The target is a eukaryotic DUF4326 domain-containing protein: MSVCSIRKKDLNKRGIESFAEWLDRPDSVYIGRRQVYVQGTFNSKWKNPFSVKKYGREGCIQKYREMIVGSELMQDLEELRGKELGCWCFPEKCHGDVLLELLESRRM

The starting binder is a nanobody, numbered sequentially along its chain: QVQLVETGGGLVQPGGSLRLSCAASGFDFEYSDFGWARQVPGKGLEWVSYIYDDDDTYYQDSVKGRFTISRDNAKSTVYLQMNSLKPEDTAVYYCATEAYRIGRGLNRLSWGQGTQVTVSS

Computed backbone of the complex, before any changes:
Amino acid sequence: MSVCSIRKKDLNKRGIESFAEWLDRPDSVYIGRRQVYVQGTFNSKWKNPFSVKKYGREGCIQKYREMIVGSELMQDLEELRGKELGCWCFPEKCHGDVLLELLESRRM
Amino acid sequence: QVQLVETGGGLVQPGGSLRLSCAASGFDFEYSDFGWARQVPGKGLEWVSYIYDDDDTYYQDSVKGRFTISRDNAKSTVYLQMNSLKPEDTAVYYCATEAYRIGRGLNRLSWGQGTQVTVSS
Repeated sequence: MSVCSIRKKDLNKRGIESFAEWLDRPDSVYIGRRQVYVQGTFNSKWKNPFSVKKYGREGCIQKYREMIVGSELMQDLEELRGKELGCWCFPEKCHGDVLLELLESRRM
Repeated sequence: QVQLVETGGGLVQPGGSLRLSCAASGFDFEYSDFGWARQVPGKGLEWVSYIYDDDDTYYQDSVKGRFTISRDNAKSTVYLQMNSLKPEDTAVYYCATEAYRIGRGLNRLSWGQGTQVTVSS
């Protein structure tokens, strides 16, 4: 389970031609927002609604953590176990790291 | 009870201007993205412009420099200023959002009724 970049140049280095090809893989989960310049993107239910522009890198991540732990999305968290979480921010710290932390804390 | 209400459409001569408004209610406007899409007769629905919650914007190439999208969080309203209008801009224009609610994630894509823009001499 990991966070990866889905920027075209980073996908191309892995032999993946496009976001759509990456998304079609069984282990891929998109966690970002709609990017109207990139065909096939959408607003993921896992997106961070707190922008870096408004809250700063650390602030947006902390607000995401606070929101997600009290949310209905916690019921779906196991969908992410074992998946590659695609975002635009990697390798920068992002909300994908929060999701990984939450999954790690649920070990039996 | 997500509602989007478009106003400001009409008939205008080539080279003219119109300002479309989209009044929104029933969700967390401040954290939601909005778009204007248009339905050109005989063609599919296409995004014209899009504005994110942090005010980043997108414009289709054919409207760049002529159209400006903006939002006013205090009035829960999105605008599309359309200048230098051309006959090919004739379409039904729709406001759309994936109405976001903090703590519940995204709801569903919601559309307004549409407003007709006709550019004709």

All structures and outcomes here were computed, and none was measured experimentally.

## Variant 1: Y31K, D33F

In the binder's CDR1, Tyr31 packed against target Phe50 and Asp33 hydrogen-bonded to target Asn43. Relative to the parent, the best design so far, Y31K with D33F sharply lowered predicted affinity. No reliable pose emerged, but losing both an aromatic contact and a polar partner plausibly hurt.

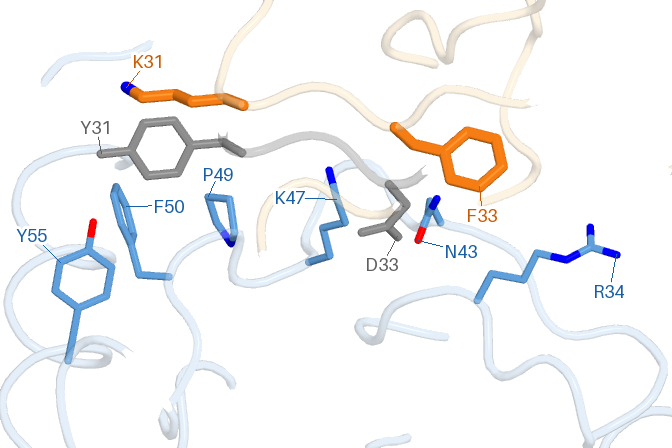
D33F and Y31K near target Asn43 and Phe50, with old side chains gray, new ones orange and target residues blue. The close-ups each come from a single predicted structure, whose polar contacts are dashed; a bond that most other predictions lack is treated as absent in the text.

## Variant 2: Y50D, D54N

In CDR2, Tyr50 lay against target Arg34 and Val36, while Asp54 formed a salt bridge with target Arg33 and contacted Ser51 and Lys53. The Y50D/D54N variant was predicted to bind more weakly than the parent. Asp50 found no stable partner, Asn54 only grazed Arg33, and binder Asp56 and Glu98 lost their salt bridges, suggesting wider loosening.

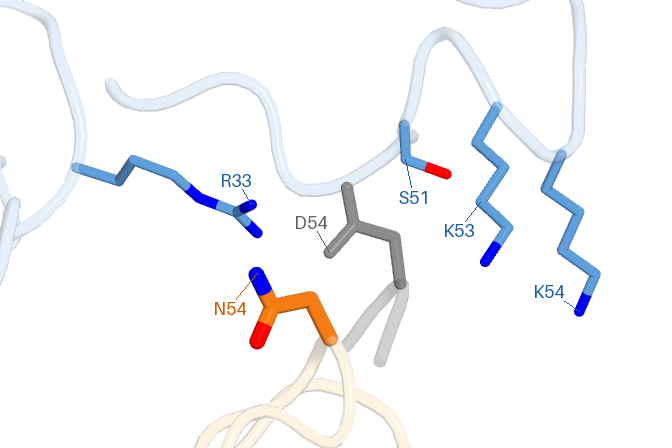
D54N beside target Arg33, Ser51 and Lys53.

## Variant 3: Y31F, L106E

Binder Tyr31 rested on target Phe50, and Leu106 in CDR3 on target Asn43. Y31F with L106E had a neutral influence on predicted binding. Phe31 packed against Pro49 and Phe50, so the hydroxyl seemed dispensable. Glu106 made no lasting contact, but binder Asn107 picked up Asn43, perhaps compensating.

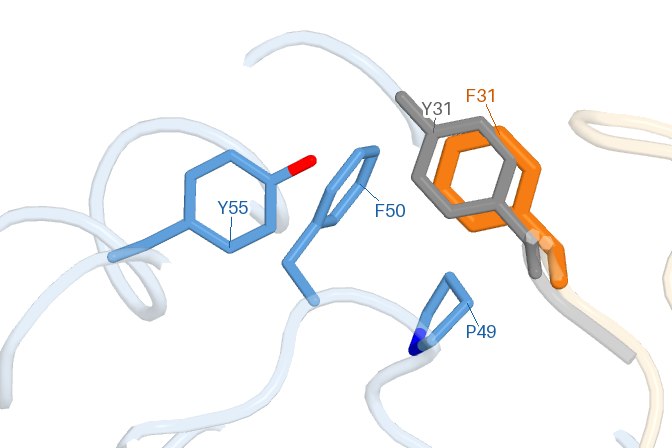
Y31F near target Pro49 and Phe50.

## Variant 4: Y50Q, Y58P

Binder Tyr50 and Tyr58 flanked target Val36, also touching Arg34 and Tyr37 respectively. With Y50Q and Y58P swapped in, the nanobody became a much weaker binder in the model. Its placement was uncertain; both rings were gone, and proline may have distorted the strand.

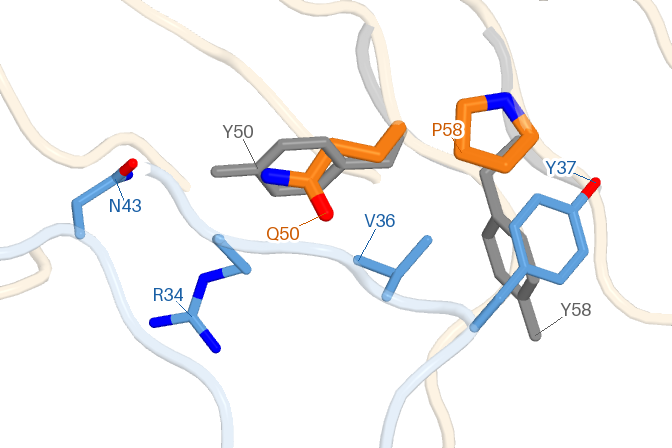
Y50Q and Y58P, overlaid on the parent's pose, near target Arg34, Val36 and Tyr37.

## Variant 5: Y31E, D56L, E98L

Binder Tyr31 touched target Phe50, Asp56 paired with target Lys53, and Glu98 in CDR3 engaged target Arg34 and Asn43. Y31E, D56L and E98L together severely compromised predicted affinity. No convincing pose remained, probably because two salt bridges and an aromatic contact were removed at once.

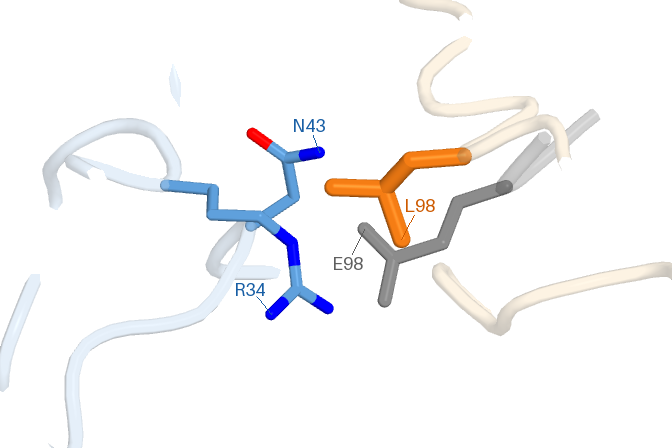
E98L, overlaid on the parent's pose, beside target Arg34 and Asn43.

## Variant 6: Y31W, D33N, L106M

Binder Tyr31 contacted target Phe50, while Asp33 and Leu106 both met target Asn43. For predicted binding, Y31W, D33N and L106M were a large step backward. The complex could not be modelled confidently. Tryptophan's bulk or the lost charge might have mattered, but the effects were inseparable.

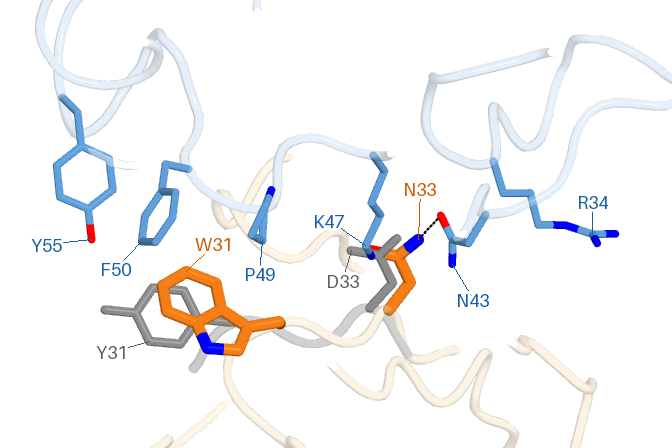
Y31W and D33N near target Phe50, Asn43 and Lys47.

## Variant 7: Y50L, Y58S

Binder Tyr50 and Tyr58 covered target Arg34, Val36 and Tyr37. Against the parent, Y50L with Y58S lowered predicted affinity. The pose was again unreliable, this time without a proline, suggesting that at least one ring was needed.

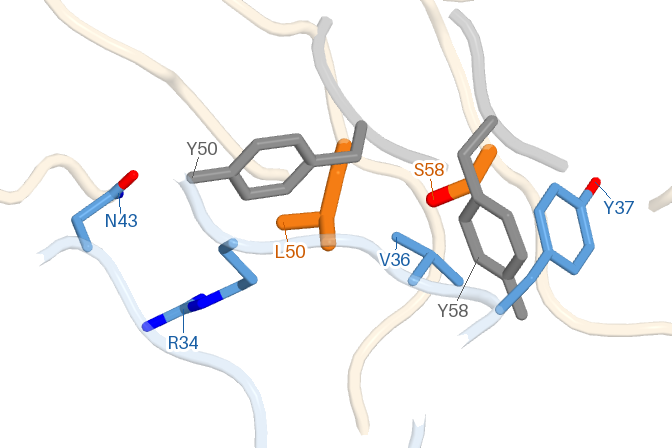
Y50L and Y58S near target Arg34, Val36 and Tyr37.

## Variant 8: E98D, L106Q

Binder Glu98 paired with target Arg34 and hydrogen-bonded to Asn43, which binder Leu106 also touched. The E98D/L106Q variant was predicted to bind about as well as the parent. Asp98 kept both interactions, so the shorter acid apparently sufficed. Gln106 had no steady partner.

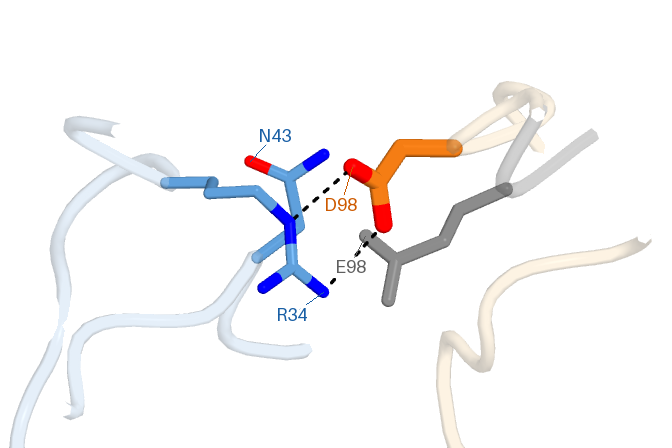
E98D beside target Arg34 and Asn43.

## Variant 9: Y31F, L106Q

Binder Tyr31 packed on target Phe50, and Leu106 on target Asn43. Y31F with L106Q neither favored nor disfavored computed binding. Phe31 again reached Pro49 and Phe50, while Gln106 now touched Asn43. Position 106 appeared tolerant of polar side chains.

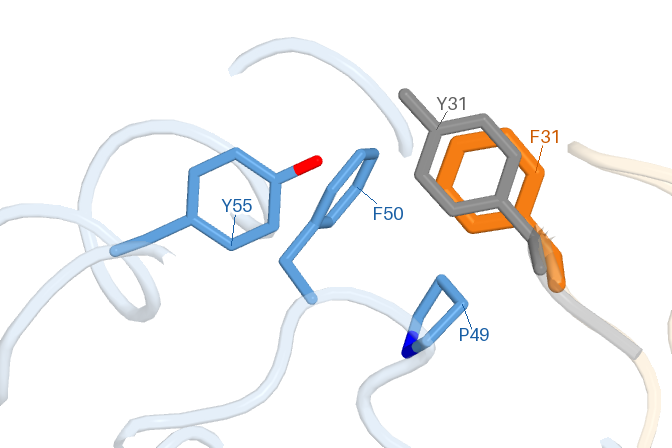
Y31F next to target Pro49, Phe50 and Tyr55.

## Variant 10: E98D, I102L

In CDR3, Glu98 engaged target Arg34 and Asn43, and Ile102 lay on target Pro49 and Phe50. Swapping in E98D and I102L gave a stronger predicted binder, which became the parent.

Asp98 preserved the acid's contacts, and Leu102 added target Met67. Binder Trp47 also reached target Val36, and Tyr50 gained a hydrogen bond to Arg34. Leucine may fit this hydrophobic patch better, though Ile102 had reached Met67 in some unimproved variants and neither substitution was tested alone.

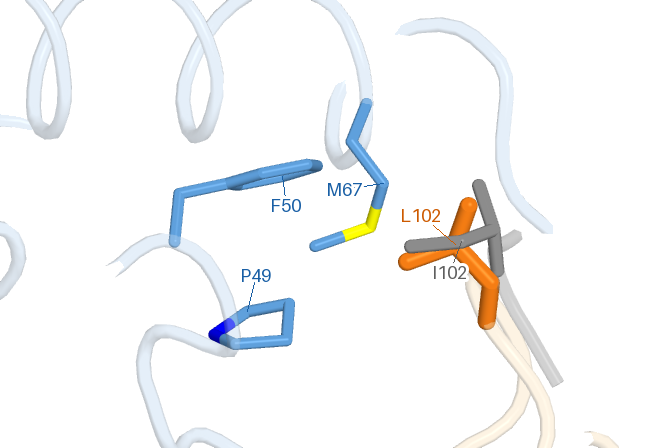
I102L among target Pro49, Phe50 and Met67.

## Variant 11: Y50D, D53K

Binder Tyr50 packed on target Arg34 and Val36 and hydrogen-bonded to the former, while Asp53 in CDR2 brushed target Arg33, Lys47, Pro49 and Lys54. Y50D with D53K badly compromised predicted affinity. No trustworthy pose was found. Besides the missing ring, a lysine among basic target residues was probably unfavorable.

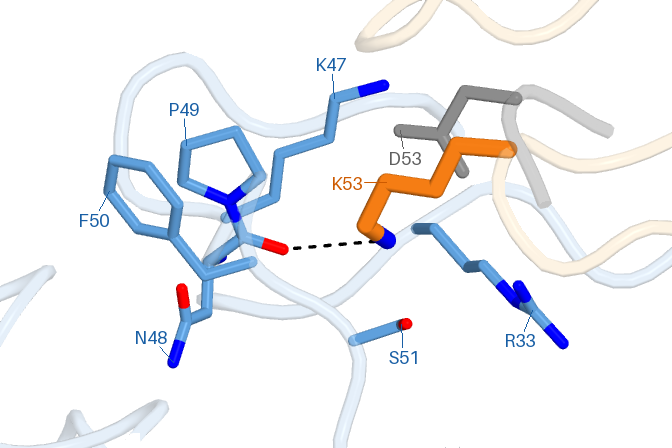
D53K near target Arg33, Lys47 and Pro49.

## Variant 12: D54L, G105P

Binder Asp54 held target Arg33, Ser51 and Lys53, whereas Gly105 in CDR3 hardly reached target Lys45 and Leu73. In predicted binding, D54L with G105P improved on the parent, and both were carried forward.

Leu54 made no stable contact, and binder Asp56 lost its bridge to Lys53. However, Pro105 packed against Lys45 and Leu73, and binder Asp33 traded target Asn43 for a salt bridge with Lys47. Proline's packing and rigidity may have outweighed the losses.

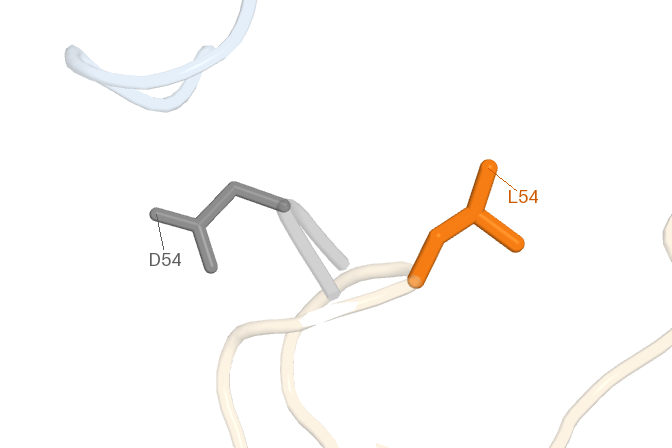
D54L, with the old binder overlaid on the new pose and no target residue near enough to draw.

## Variant 13: Y50S, D98F

Binder Tyr50 and Asp98 both engaged target Arg34, and touched Val36 and Asn43 respectively. Y50S with D98F greatly lowered predicted affinity relative to the parent. The pose was unresolved, plausibly because Arg34 lost both a packing partner and its countercharge.

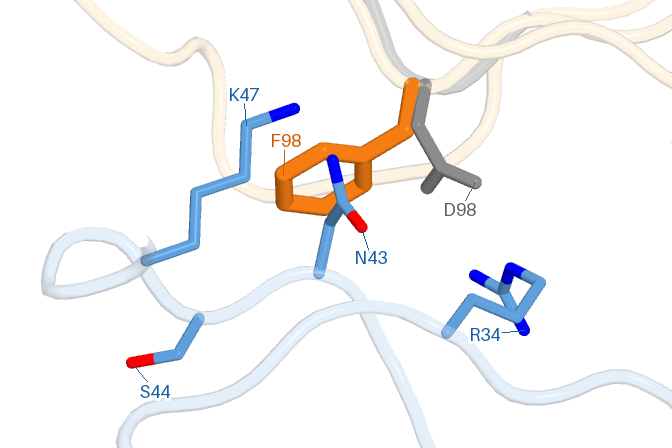
D98F, overlaid on the parent's pose, near target Arg34 and Asn43.

## Variant 14: D53N, L54D, L106P

Binder Asp53 hydrogen-bonded to target Ser51, while Leu54 and Leu106 had no steady partners. The D53N/L54D/L106P variant was predicted to bind more tightly and became the parent.

Asn53 hydrogen-bonded to the backbone of target Pro49, as its amide can do by donating a hydrogen. Restored Asp54 recovered Arg33, Ser51 and Lys53, and binder Asp56 regained Lys53. Pro106 packed along target Asn43, Ser44 and Lys45, perhaps stiffening CDR3 further. All three made contacts, so the credit could not be assigned.

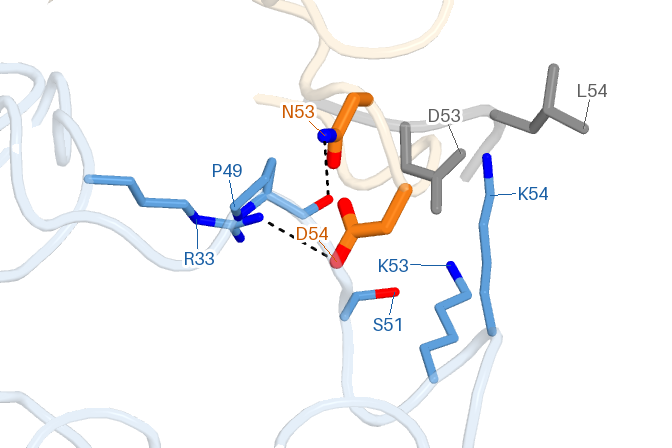
L54D and D53N near target Arg33, Pro49, Ser51 and Lys53, with the old binder overlaid on the new pose.

## Variant 15: D33Y, D54F, G103R

Binder Asp33 engaged target Asn43 and Lys47, Asp54 paired with target Arg33, and Gly103 in CDR3 skimmed target Met67, Ser71, Glu72 and Leu73. D33Y, D54F and G103R strongly disfavored predicted binding. No dependable pose emerged; replacing two acids with rings and adding arginine probably suited this basic surface poorly.

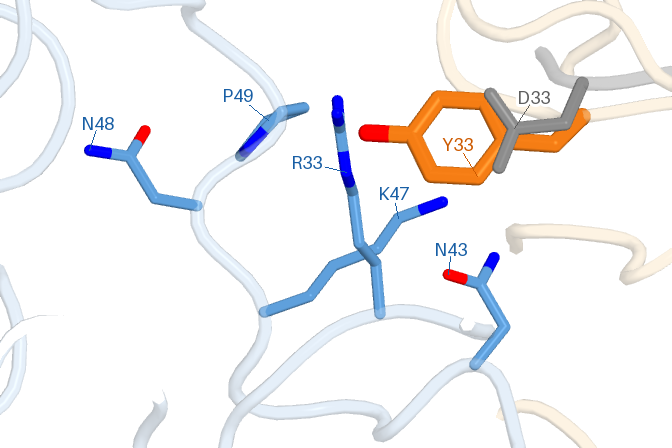
D33Y near target Asn43 and Lys47.

## Variant 16: Y52S, R104K

In CDR2, Tyr52 packed on target Arg33 and Arg34 and hydrogen-bonded to the backbone of Arg34 and Val36. Arg104 in CDR3 paired with target Glu72. With Y52S and R104K swapped in, the modelled binder was weaker. Lys104 kept the salt bridge while Ser52 lost steady contact, making the missing tyrosine the likelier cause.

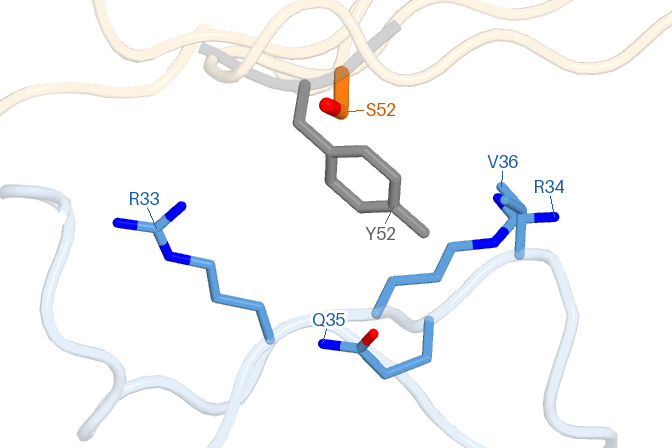
Y52S near target Arg33, Arg34 and Val36.

## Variant 17: D55Y, G103W

Binder Asp55 in CDR2 only grazed target Lys53, and Gly103 sat lightly against target Met67 and Ser71 to Leu73. D55Y with G103W compromised predicted affinity. Tyr55 found no partner. Trp103 packed on target Glu66, Met67 and Gly70, but binder Leu102, Pro105 and Pro106 each lost a contact, suggesting a displaced loop.

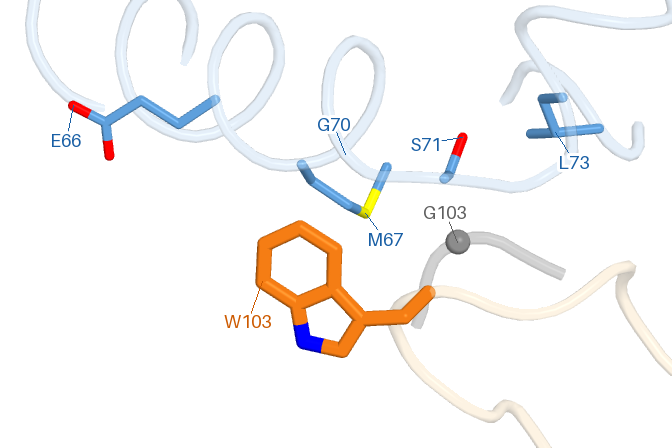
G103W against target Glu66, Met67 and Gly70.

## Variant 18: D54W, G103T

Binder Asp54 engaged target Arg33, Ser51 and Lys53, and Gly103 lay near target Glu72. In computed binding, D54W with G103T was a major step backward. Trp54 packed on Arg33 and Ser51 without the salt bridge, Thr103 had no stable contact, and binder Tyr52 and Asp56 lost interactions. The bulky ring may have unseated CDR2, though losing glycine could also have contributed.

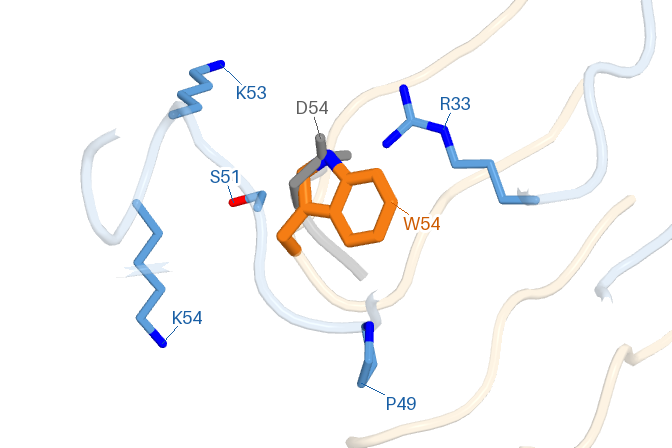
D54W beside target Arg33, Ser51 and Lys53.

## Variant 19: N53D, G103S

Binder Asn53 hydrogen-bonded to the backbone of target Pro49, and Gly103 brushed target Glu72 and its neighbors. N53D with G103S steeply lowered predicted affinity against the parent. Asp53 lost that bond, Ser103 scarcely touched Glu72, and binder Asp56, Leu102 and Pro106 each lost a contact. Every variant replacing Gly103 fared worse, hinting that the loop needs glycine's backbone freedom, although none changed it alone.

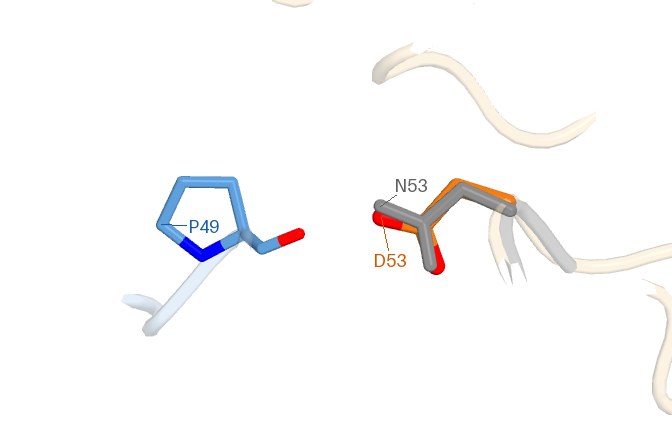
N53D near target Pro49.

## The final design and the target's preferences

Variant 14 was the best overall, with a confidently modelled interface and far better predicted binding than the start. It carried D53N, E98D, I102L, G105P and L106P: QVQLVETGGGLVQPGGSLRLSCAASGFDFEYSDFGWARQVPGKGLEWVSYIYNDDDTYYQDSVKGRFTISRDNAKSTVYLQMNSLKPEDTAVYYCATDAYRLGRPPNRLSWGQGTQVTVSS

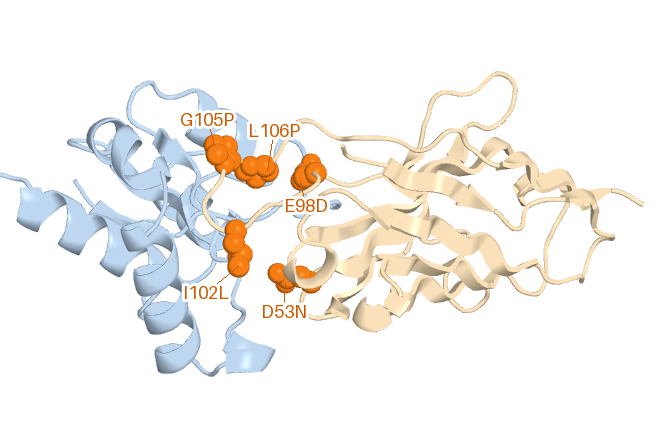
The final complex, with the target pale blue, the binder pale orange and side chains that differ from the start as orange spheres.

The predictions favor acids facing the target's basic loops: binder Asp33 at Lys47, Asp54 and Asp56 around Arg33 and Lys53, and Asp or Glu98 at Arg34. Losing Asp54 was tolerated only as leucine alongside G105P. They also favor tyrosines at binder positions 50, 52 and 58 over target Arg33 to Tyr37, and Asn53 at the Pro49 backbone.

The target's Pro49, Phe50 and Met67 patch suited Tyr or Phe31 and Leu102 in the models, with Tyr100 covering Lys47 and Pro49. Further along CDR3, the predictions favor Gly103, a basic residue at 104 for target Glu72, and prolines at 105 and 106 against target Asn43 to Lys45 and Leu73.

They disfavor removing the CDR2 tyrosines, replacing the interface acids with aromatics, adding lysine near the basic loops or putting a side chain at 103. Because substitutions always came in groups, each single-position preference remains an inference.